The starting design is a 116-residue nanobody that sits against several loops and neighbouring strands of its target, the bacterial imidazole glycerol phosphate synthase subunit HisH. All structures and effects described here are computed predictions, assessed at the binding interface, and none is measured. Numbering runs sequentially along each chain and follows no antibody scheme.

Target sequence: MNRLTVGLVDYGVGNLTSVTHALHDAGFRVRLAGDSTVLDACDVLLLPGVGAFPSAMKKLRDTGLDVYLRNAAKTNRPLLGICLGMQLLAEESFEMGHSKGLGILAGKVIPLRDTPWHIGWNSLKCTMSDSALHSSHGEFFYFNHSFALDGASEHVSAVTHVPGPVTAAVRHGRIAGLQFHPEKSQRAGTSLLRTLIQDIAHA

Starting nanobody sequence: EVQLVESGGGQVETGGSLRLSCQASGSIRLVRLYAWFRQRPGKEREFVATIDVGPGKTTYGSSVKGRFTISRDNAKSTVYLQMNSLKPEDTAVYYCYALGFGRKSWGQGTQVTVSS

Predicted starting complex, target first:
Amino acid sequence: MNRLTVGLVDYGVGNLTSVTHALHDAGFRVRLAGDSTVLDACDVLLLPGVGAFPSAMKKLRDTGLDVYLRNAAKTNRPLLGICLGMQLLAEESFEMGHSKGLGILAGKVIPLRDTPWHIGWNSLKCTMSDSALHSSHGEFFYFNHSFALDGASEHVSAVTHVPGPVTAAVRHGRIAGLQFHPEKSQRAGTSLLRTLIQDIAHA
Amino acid sequence: EVQLVESGGGQVETGGSLRLSCQASGSIRLVRLYAWFRQRPGKEREFVATIDVGPGKTTYGSSVKGRFTISRDNAKSTVYLQMNSLKPEDTAVYYCYALGFGRKSWGQGTQVTVSS
Repeated sequence: MNRLTVGLVDYGVGNLTSVTHALHDAGFRVRLAGDSTVLDACDVLLLPGVGAFPSAMKKLRDTGLDVYLRNAAKTNRPLLGICLGMQLLAEESFEMGHSKGLGILAGKVIPLRDTPWHIGWNSLKCTMSDSALHSSHGEFFYFNHSFALDGASEHVSAVTHVPGPVTAAVRHGRIAGLQFHPEKSQRAGTSLLRTLIQDIAHA
Repeated sequence: EVQLVESGGGQVETGGSLRLSCQASGSIRLVRLYAWFRQRPGKEREFVATIDVGPGKTTYGSSVKGRFTISRDNAKSTVYLQMNSLKPEDTAVYYCYALGFGRKSWGQGTQVTVSS
């Protein structure tokens, strides 16, 4: 099979070196771009993110990538959001007030219930049988977040416990999201990226 | 299911104050966040304030920050919005909102009218 090209969406967020390296290690070509012409040529779009939801959404709007990503979702382009990038796909967030998200996936971003933050390694419990995440069940991944997606319902593909259930992954068709950082999760993260990106590309 | 009933709306002069109440009942143990939203005439519903159920952290919309205070009385299952230094542009229907575990609930709304 020909190597897939992942369009790593650049909307002005910082250091994407770890994500780029993880995608290369998973066997993908990577194009880091904020330009629609370059991103249109990619097989899978990856929305990264660090920092606060409101500032990330502002950067997406200022670059026009919010409209681009909504249109990509409407035209059934494979799309993966990582950490803040997954949260940006949601309807809205209550981080630092209230902000509309991209509205691509069902759910709302709210504070964690039982802790002010979830930082460190934690196990994944897959909730979908025969999912692309099957081999990741029980494996450990690196989390670093204070907010979580609530209300994704049947689209939840994995949870972690803190100590109650927290959405760790979502899947709806060719659209997926991960709350953890697969680029910081060593071999388990690389294996998951390879399997999941291949799966949404060919869904 | 969570039921929310607002009260305390009414008419007040510019510079005045009002306190809104939102009584929550039902499955309130599942609520993670309470909020106030408002809908000004001819406008979309907009965010006013939040209070999370855990540590009780509050946030505010930029147009009300410093003038409005959200608070919660756990024993009475009531959320309050203290509105001070009211302006004509604060005229709106105010809605209480509860969110948690994939469920959302809106109150019926209470009218606040700020006269010149």

Binder residues L33, F37, T50, Y97 and L99 gather around target F94, while binder F47 and T59 meet the adjoining target stretch from M96 to H98. Binder R32 lies along target residues I110 to R113, and the CDR3 backbone at F101 and G102 hydrogen-bonds to target D150. Binder K104 sits near the similarly charged target K108. Substitutions always refer to the binder, and each mutant is built on and compared with the working design, the best one so far.

R32W replaces a CDR1 arginine that rests against target I110 and R113, close to the latter's positive charge, and hydrogen-bonds to the backbone of target P111 and L112. The result is a large predicted loss. The mutant cannot be placed on the target with confidence. Tryptophan removes the like charge, but its rigid ring is probably a poor substitute for a flexible, polar chain that can reach the target backbone.

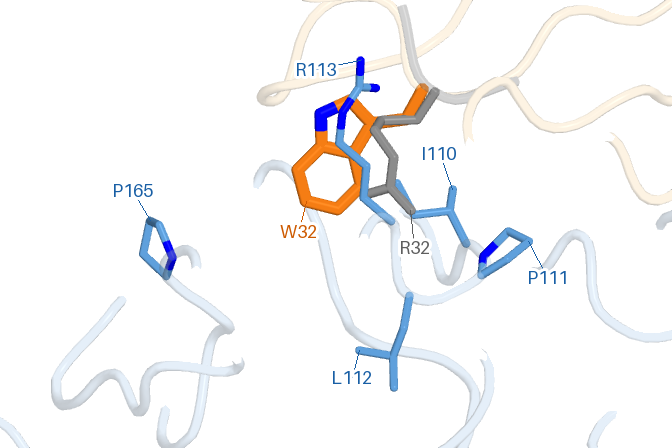
R32W beside target I110, P111, L112 and R113, with the old side chain in gray, the new one in orange and target residues in blue. Only one of the repeated predictions is pictured each time, with dashes for its possible hydrogen bonds; the description keeps to bonds found in a majority of the models.

L99P alters a CDR3 leucine that touches target F94, K108 and I110. Predicted binding is essentially unchanged, and the working design keeps leucine. Proline retains only the I110 contact, and the nanobody shifts: binder F47 gains target F94 and binder R32 gains target P111, while R32 loses its packing with target I110 and R113. The rearranged contacts may offset those given up.

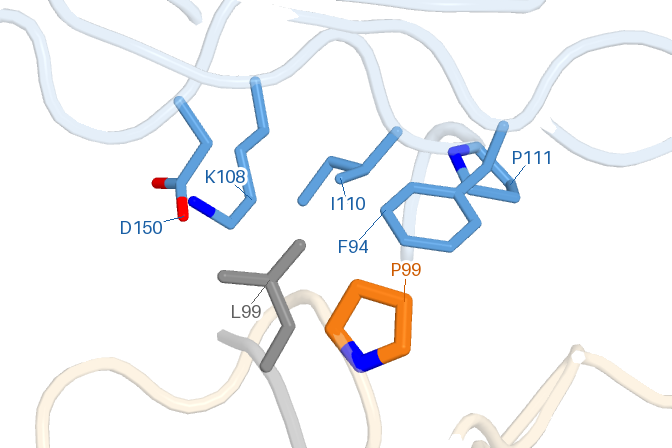
L99P with target F94, K108, I110, P111 and D150.

G100A adds a methyl group to a CDR3 glycine that only grazes target D150. The modelled interface deteriorates sharply, and no reliable binding position emerges. So little contact does not explain so large an effect; the loop may need a backbone conformation that glycine adopts most easily.

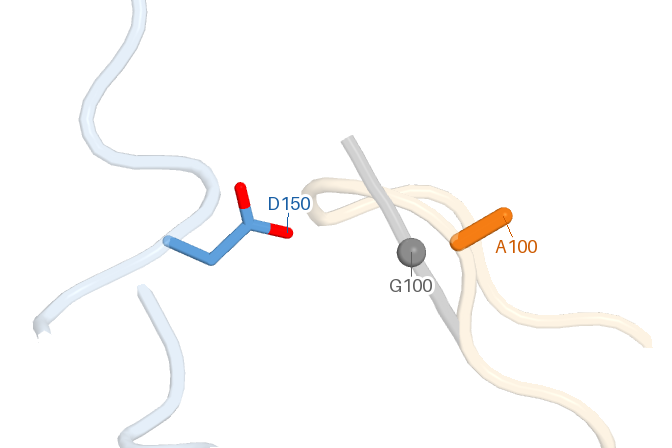
G100A near target D150.

T59D changes a CDR2 threonine that contacts target M96 and hydrogen-bonds to the backbone of target G97. The modelled interface is about as good as before, and the substitution is not retained. Aspartate lies against both residues without the hydrogen bond, while binder L33 gains target I110 and binder T50 loses target F94. Another small polar residue seems to fit here even without that bond.

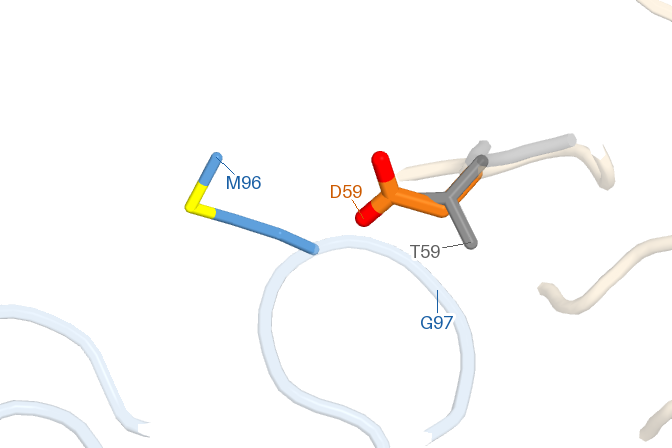
T59D against target M96 and G97.

G102K places a long, positive side chain on the CDR3 glycine whose backbone hydrogen-bonds to target D150. This mutant is predicted to bind far more weakly. Its placement is too uncertain to assign contacts. Although lysine could in principle pair with aspartate, any attraction is presumably outweighed by crowding or by distortion of the loop.

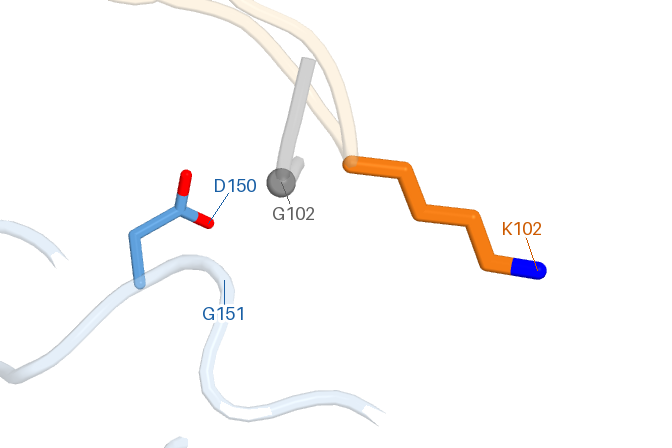
G102K, laid onto the earlier design's pose, with target D150 and G151.

G102T tries a smaller, uncharged residue at the same backbone contact with target D150. A large predicted loss follows, again without a dependable model of the complex. Since threonine fares like lysine, the difficulty probably lies in having a side chain here, more than in its length or charge.

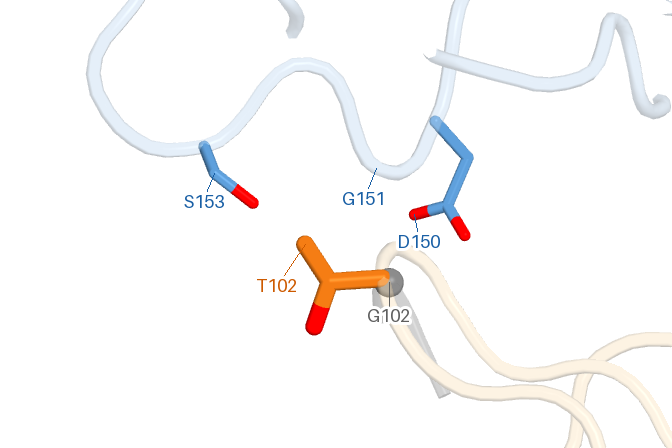
G102T, laid onto the earlier design's pose, with target D150, G151 and S153.

L33F enlarges a CDR1 leucine that leans on target F94. Binding is predicted to be much weaker, and the prediction settles on no convincing arrangement. Aromatic rings often pair well, but target F94 is already surrounded by binder side chains, which may leave no room for another ring.

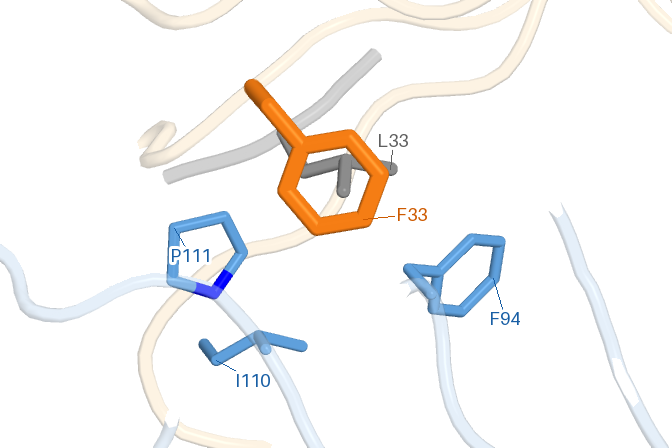
L33F with target F94, I110 and P111.

R32Q/G54L changes both the arginine lying along target I110 to R113 and a CDR2 glycine with no consistent target contact. The mutant is predicted to bind more tightly and becomes the working design. Binder Q32 keeps the contacts with target I110 and R113 and the hydrogen bond to the P111 backbone, losing both the bond to L112 and the like charge beside R113. Binder L54 reaches target D114. Relief of repulsion and added packing are both plausible causes, and the pair does not separate them.

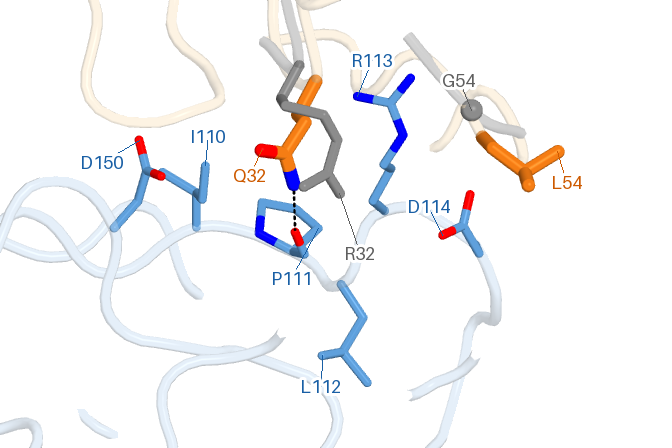
R32Q/G54L with target I110, P111, L112, R113, D114 and D150.

D52Y replaces a CDR2 aspartate that, in the new working design, touches target P111. The modelled interface improves, and Y52 is carried forward. Tyrosine contacts target P111 and F147 and hydrogen-bonds to the backbone of target F94. Nearby, binder L33 trades target P111 for I110, and binder T50 loses target F94. The ring probably suits this nonpolar patch better than a carboxylate does, while its hydroxyl can reach a polar backbone partner.

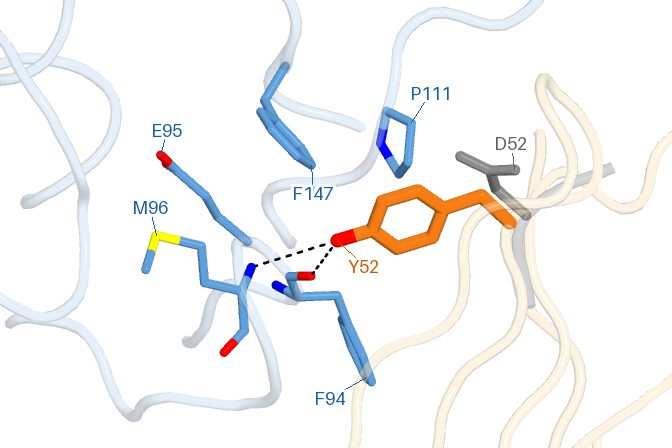
D52Y among target F94, E95, M96, P111 and F147.

P55T exchanges a CDR2 proline that has no lasting contact with the target. It brings a predicted gain and joins the working design. Threonine itself only brushes target P116, but the adjacent binder L54 now rests against that residue. The benefit is probably indirect, with removal of the proline constraint letting the loop seat its leucine better.

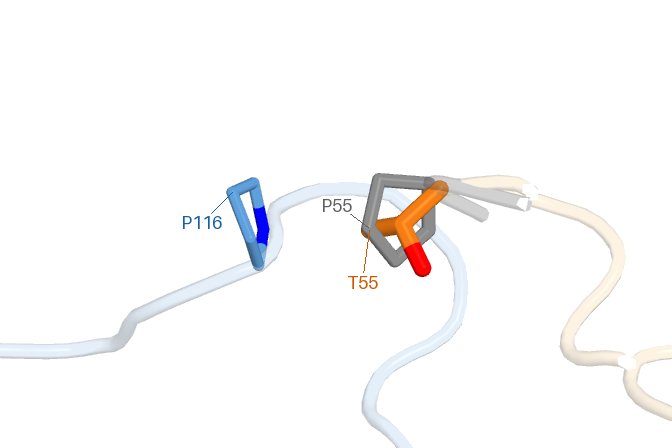
P55T near target P116.

L54Q puts a polar amide in place of the leucine that now spans target D114, T115 and P116. The mutant is predicted to bind more weakly, so leucine stays. Glutamine touches target R113 and D114 but leaves T115 and P116. Although this target loop carries charges, it appears to reward nonpolar contact with its threonine and proline.

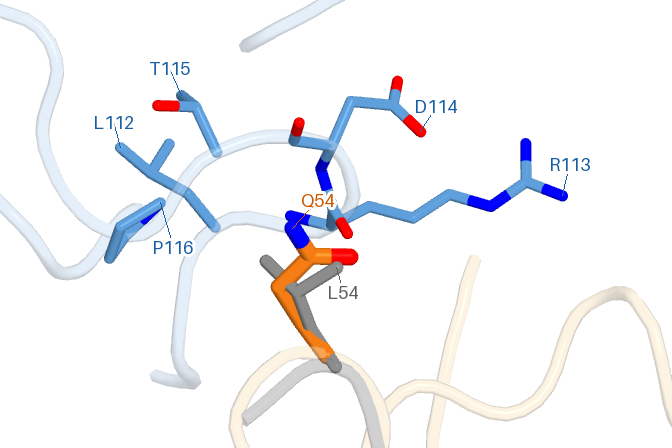
L54Q beside the target loop from L112 to P116.

T59V swaps a hydroxyl for a methyl group in the residue that touches target M96 and bonds to the backbone of target G97. The predicted loss is large. The nanobody shifts, leaving valine away from both residues and only just within reach of target D114. Aspartate was tolerated without the hydrogen bond, albeit in the starting design, so polarity beside the target backbone may matter more than that particular bond.

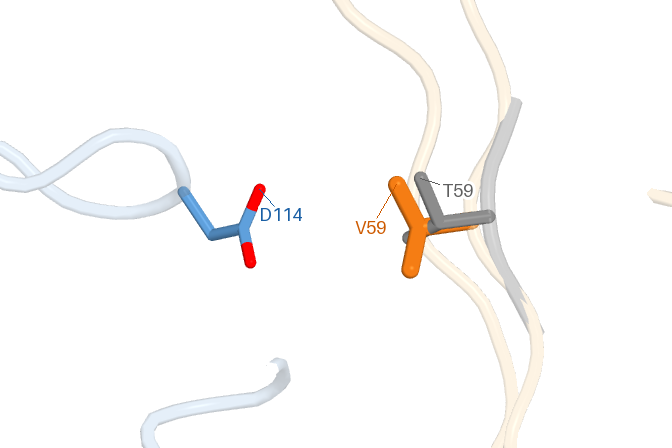
T59V near target D114, with the old binder laid onto the new pose.

F101L changes a CDR3 phenylalanine whose side chain meets target R113 and whose backbone bonds to target D150. There is no appreciable predicted change, and phenylalanine is kept. Leucine preserves both interactions, although binder L54 loses target D114. An aromatic ring seems unnecessary as long as a hydrophobic side chain and the backbone bond remain.

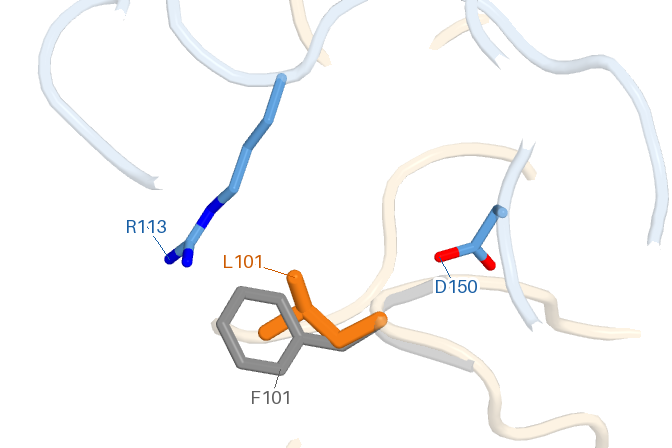
F101L with target R113 and D150.

Y52W/Y97D replaces two tyrosines: binder Y52, which contacts target P111 and F147 and bonds to the F94 backbone, and binder Y97, which lies against target F94. The modelled interface deteriorates greatly. W52 keeps P111 and F147 but lacks the hydrogen bond, and D97 leaves F94 and merely skims target K108. Binder T50 regains target F94, but binder T59 and F101 lose their bonds to target G97 and D150, and binder L54 loses target D114. Either the larger ring or the charge introduced near F94 could underlie this widespread disruption.

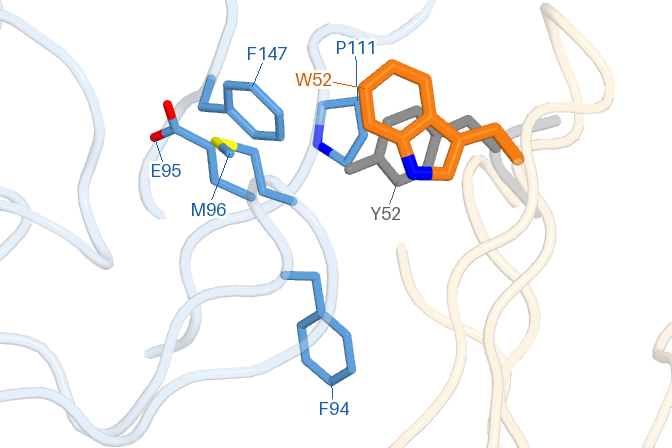
Y52W with target F94, E95, M96, P111 and F147.

G102Y introduces an aromatic ring at the glycine whose backbone bonds to target D150. Much weaker binding is predicted. Tyrosine keeps the bond and adds packing against target D150 and G151, so the contacts alone do not explain the loss. Taken with lysine and threonine, it suggests that a side chain here strains the loop or its fit to the target.

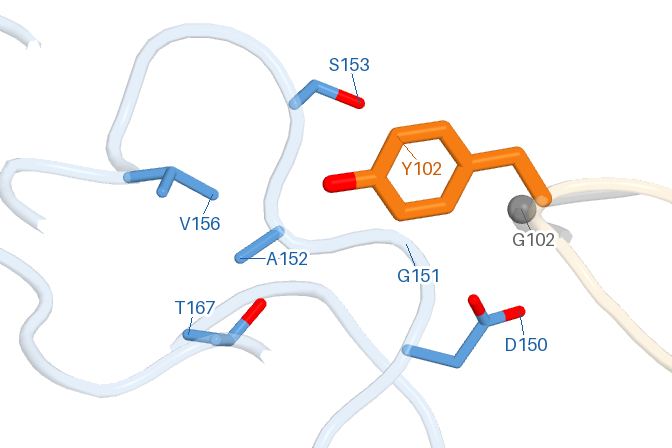
G102Y with target D150, G151, A152, S153, V156 and T167.

Q32E/Y52I alters the glutamine that touches target I110 and R113 and bonds to the P111 backbone, together with the tyrosine bridging target F94, P111 and F147. Together they give a large predicted loss. Binder E32 keeps its packing and forms a salt bridge with target R113, but loses the backbone bond and sits near the negative target D150. Binder I52 retains only target P111. The salt bridge apparently cannot make up for the other changes, though the loss cannot be assigned to either substitution alone.

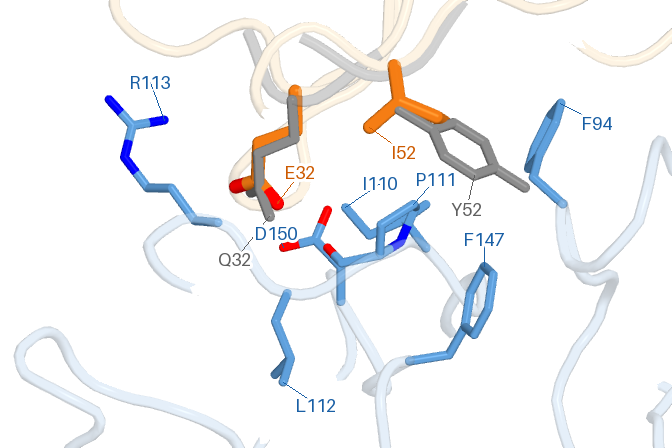
Q32E/Y52I with target F94, I110, P111, L112, R113, F147 and D150.

L30Y changes a CDR1 leucine in marginal contact with target R113. The mutant is predicted to bind about as well as the working design, which stays as it is. Tyrosine makes no persistent target contact, consistent with a peripheral position that contributes little.

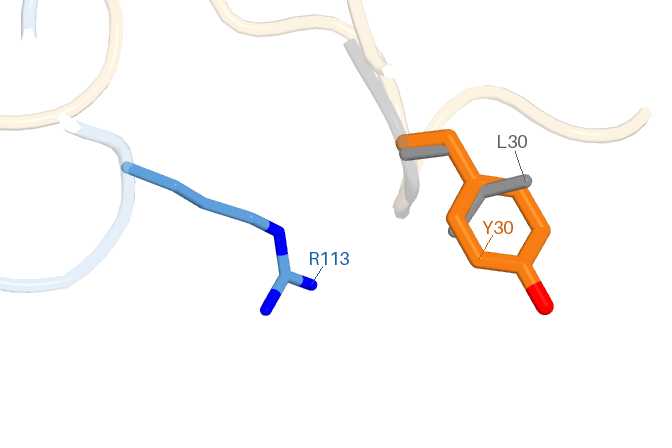
L30Y near target R113.

R103Y replaces a CDR3 arginine that makes only glancing contact with target D150. The modelled interface deteriorates severely, and arginine is kept. Tyrosine finds no stable partner on the target, and the backbone bond from binder F101 to target D150 gives way to simple packing. Binder L54 also loses target D114, while binder L33 gains target P111. Arginine may help position CDR3, through loop shape or attraction to the nearby aspartate.

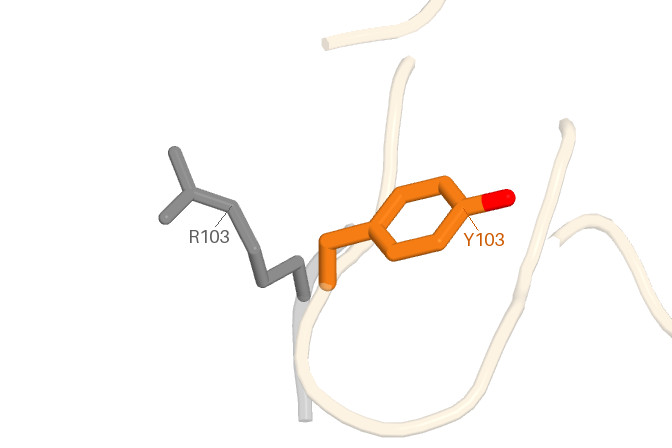
R103Y, with no target residue close enough to be drawn.

The best design overall carries R32Q/D52Y/G54L/P55T. It is predicted to bind far more tightly than the starting nanobody, and its interface is modelled with confidence.

Final nanobody sequence: EVQLVESGGGQVETGGSLRLSCQASGSIRLVQLYAWFRQRPGKEREFVATIYVLTGKTTYGSSVKGRFTISRDNAKSTVYLQMNSLKPEDTAVYYCYALGFGRKSWGQGTQVTVSS

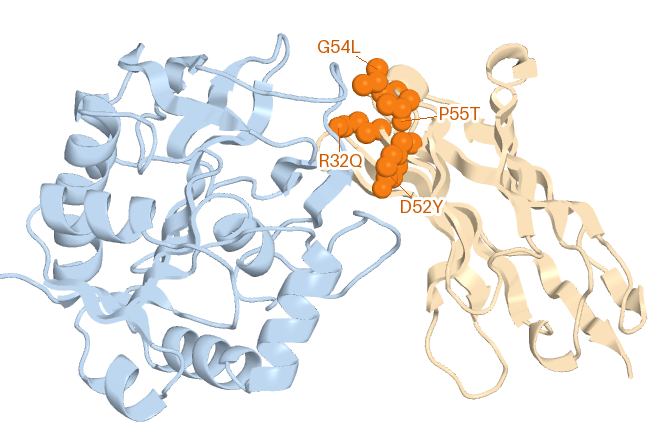
The whole final complex, with the target in pale blue, the binder in pale orange and side chains that differ from the start as orange spheres.

The predictions favor a binder that surrounds target F94 with hydrophobic side chains, here L33, F37, Y97 and L99, and pairs this packing with hydrogen bonds to the target backbone. At binder position 52 they favor tyrosine, which covers target P111 and F147 while bonding to F94. Leucine at 54, helped by threonine in place of proline at 55, suits the target loop from D114 to P116. Position 59 appears to need a small polar residue beside target M96 and G97. Neutral glutamine fits at 32, between target R113 and D150, although its benefit is not isolated. In CDR3, the predictions favor glycines at 100 and 102 and arginine at 103, preserving the backbone approach to target D150, whereas positions 99 and 101, like 30 in CDR1, allow some variation. They argue against bulky aromatics at 32, 33 and 103, a polar amide at 54, valine at 59, side chains on either CDR3 glycine, and the paired substitutions that remove Y52.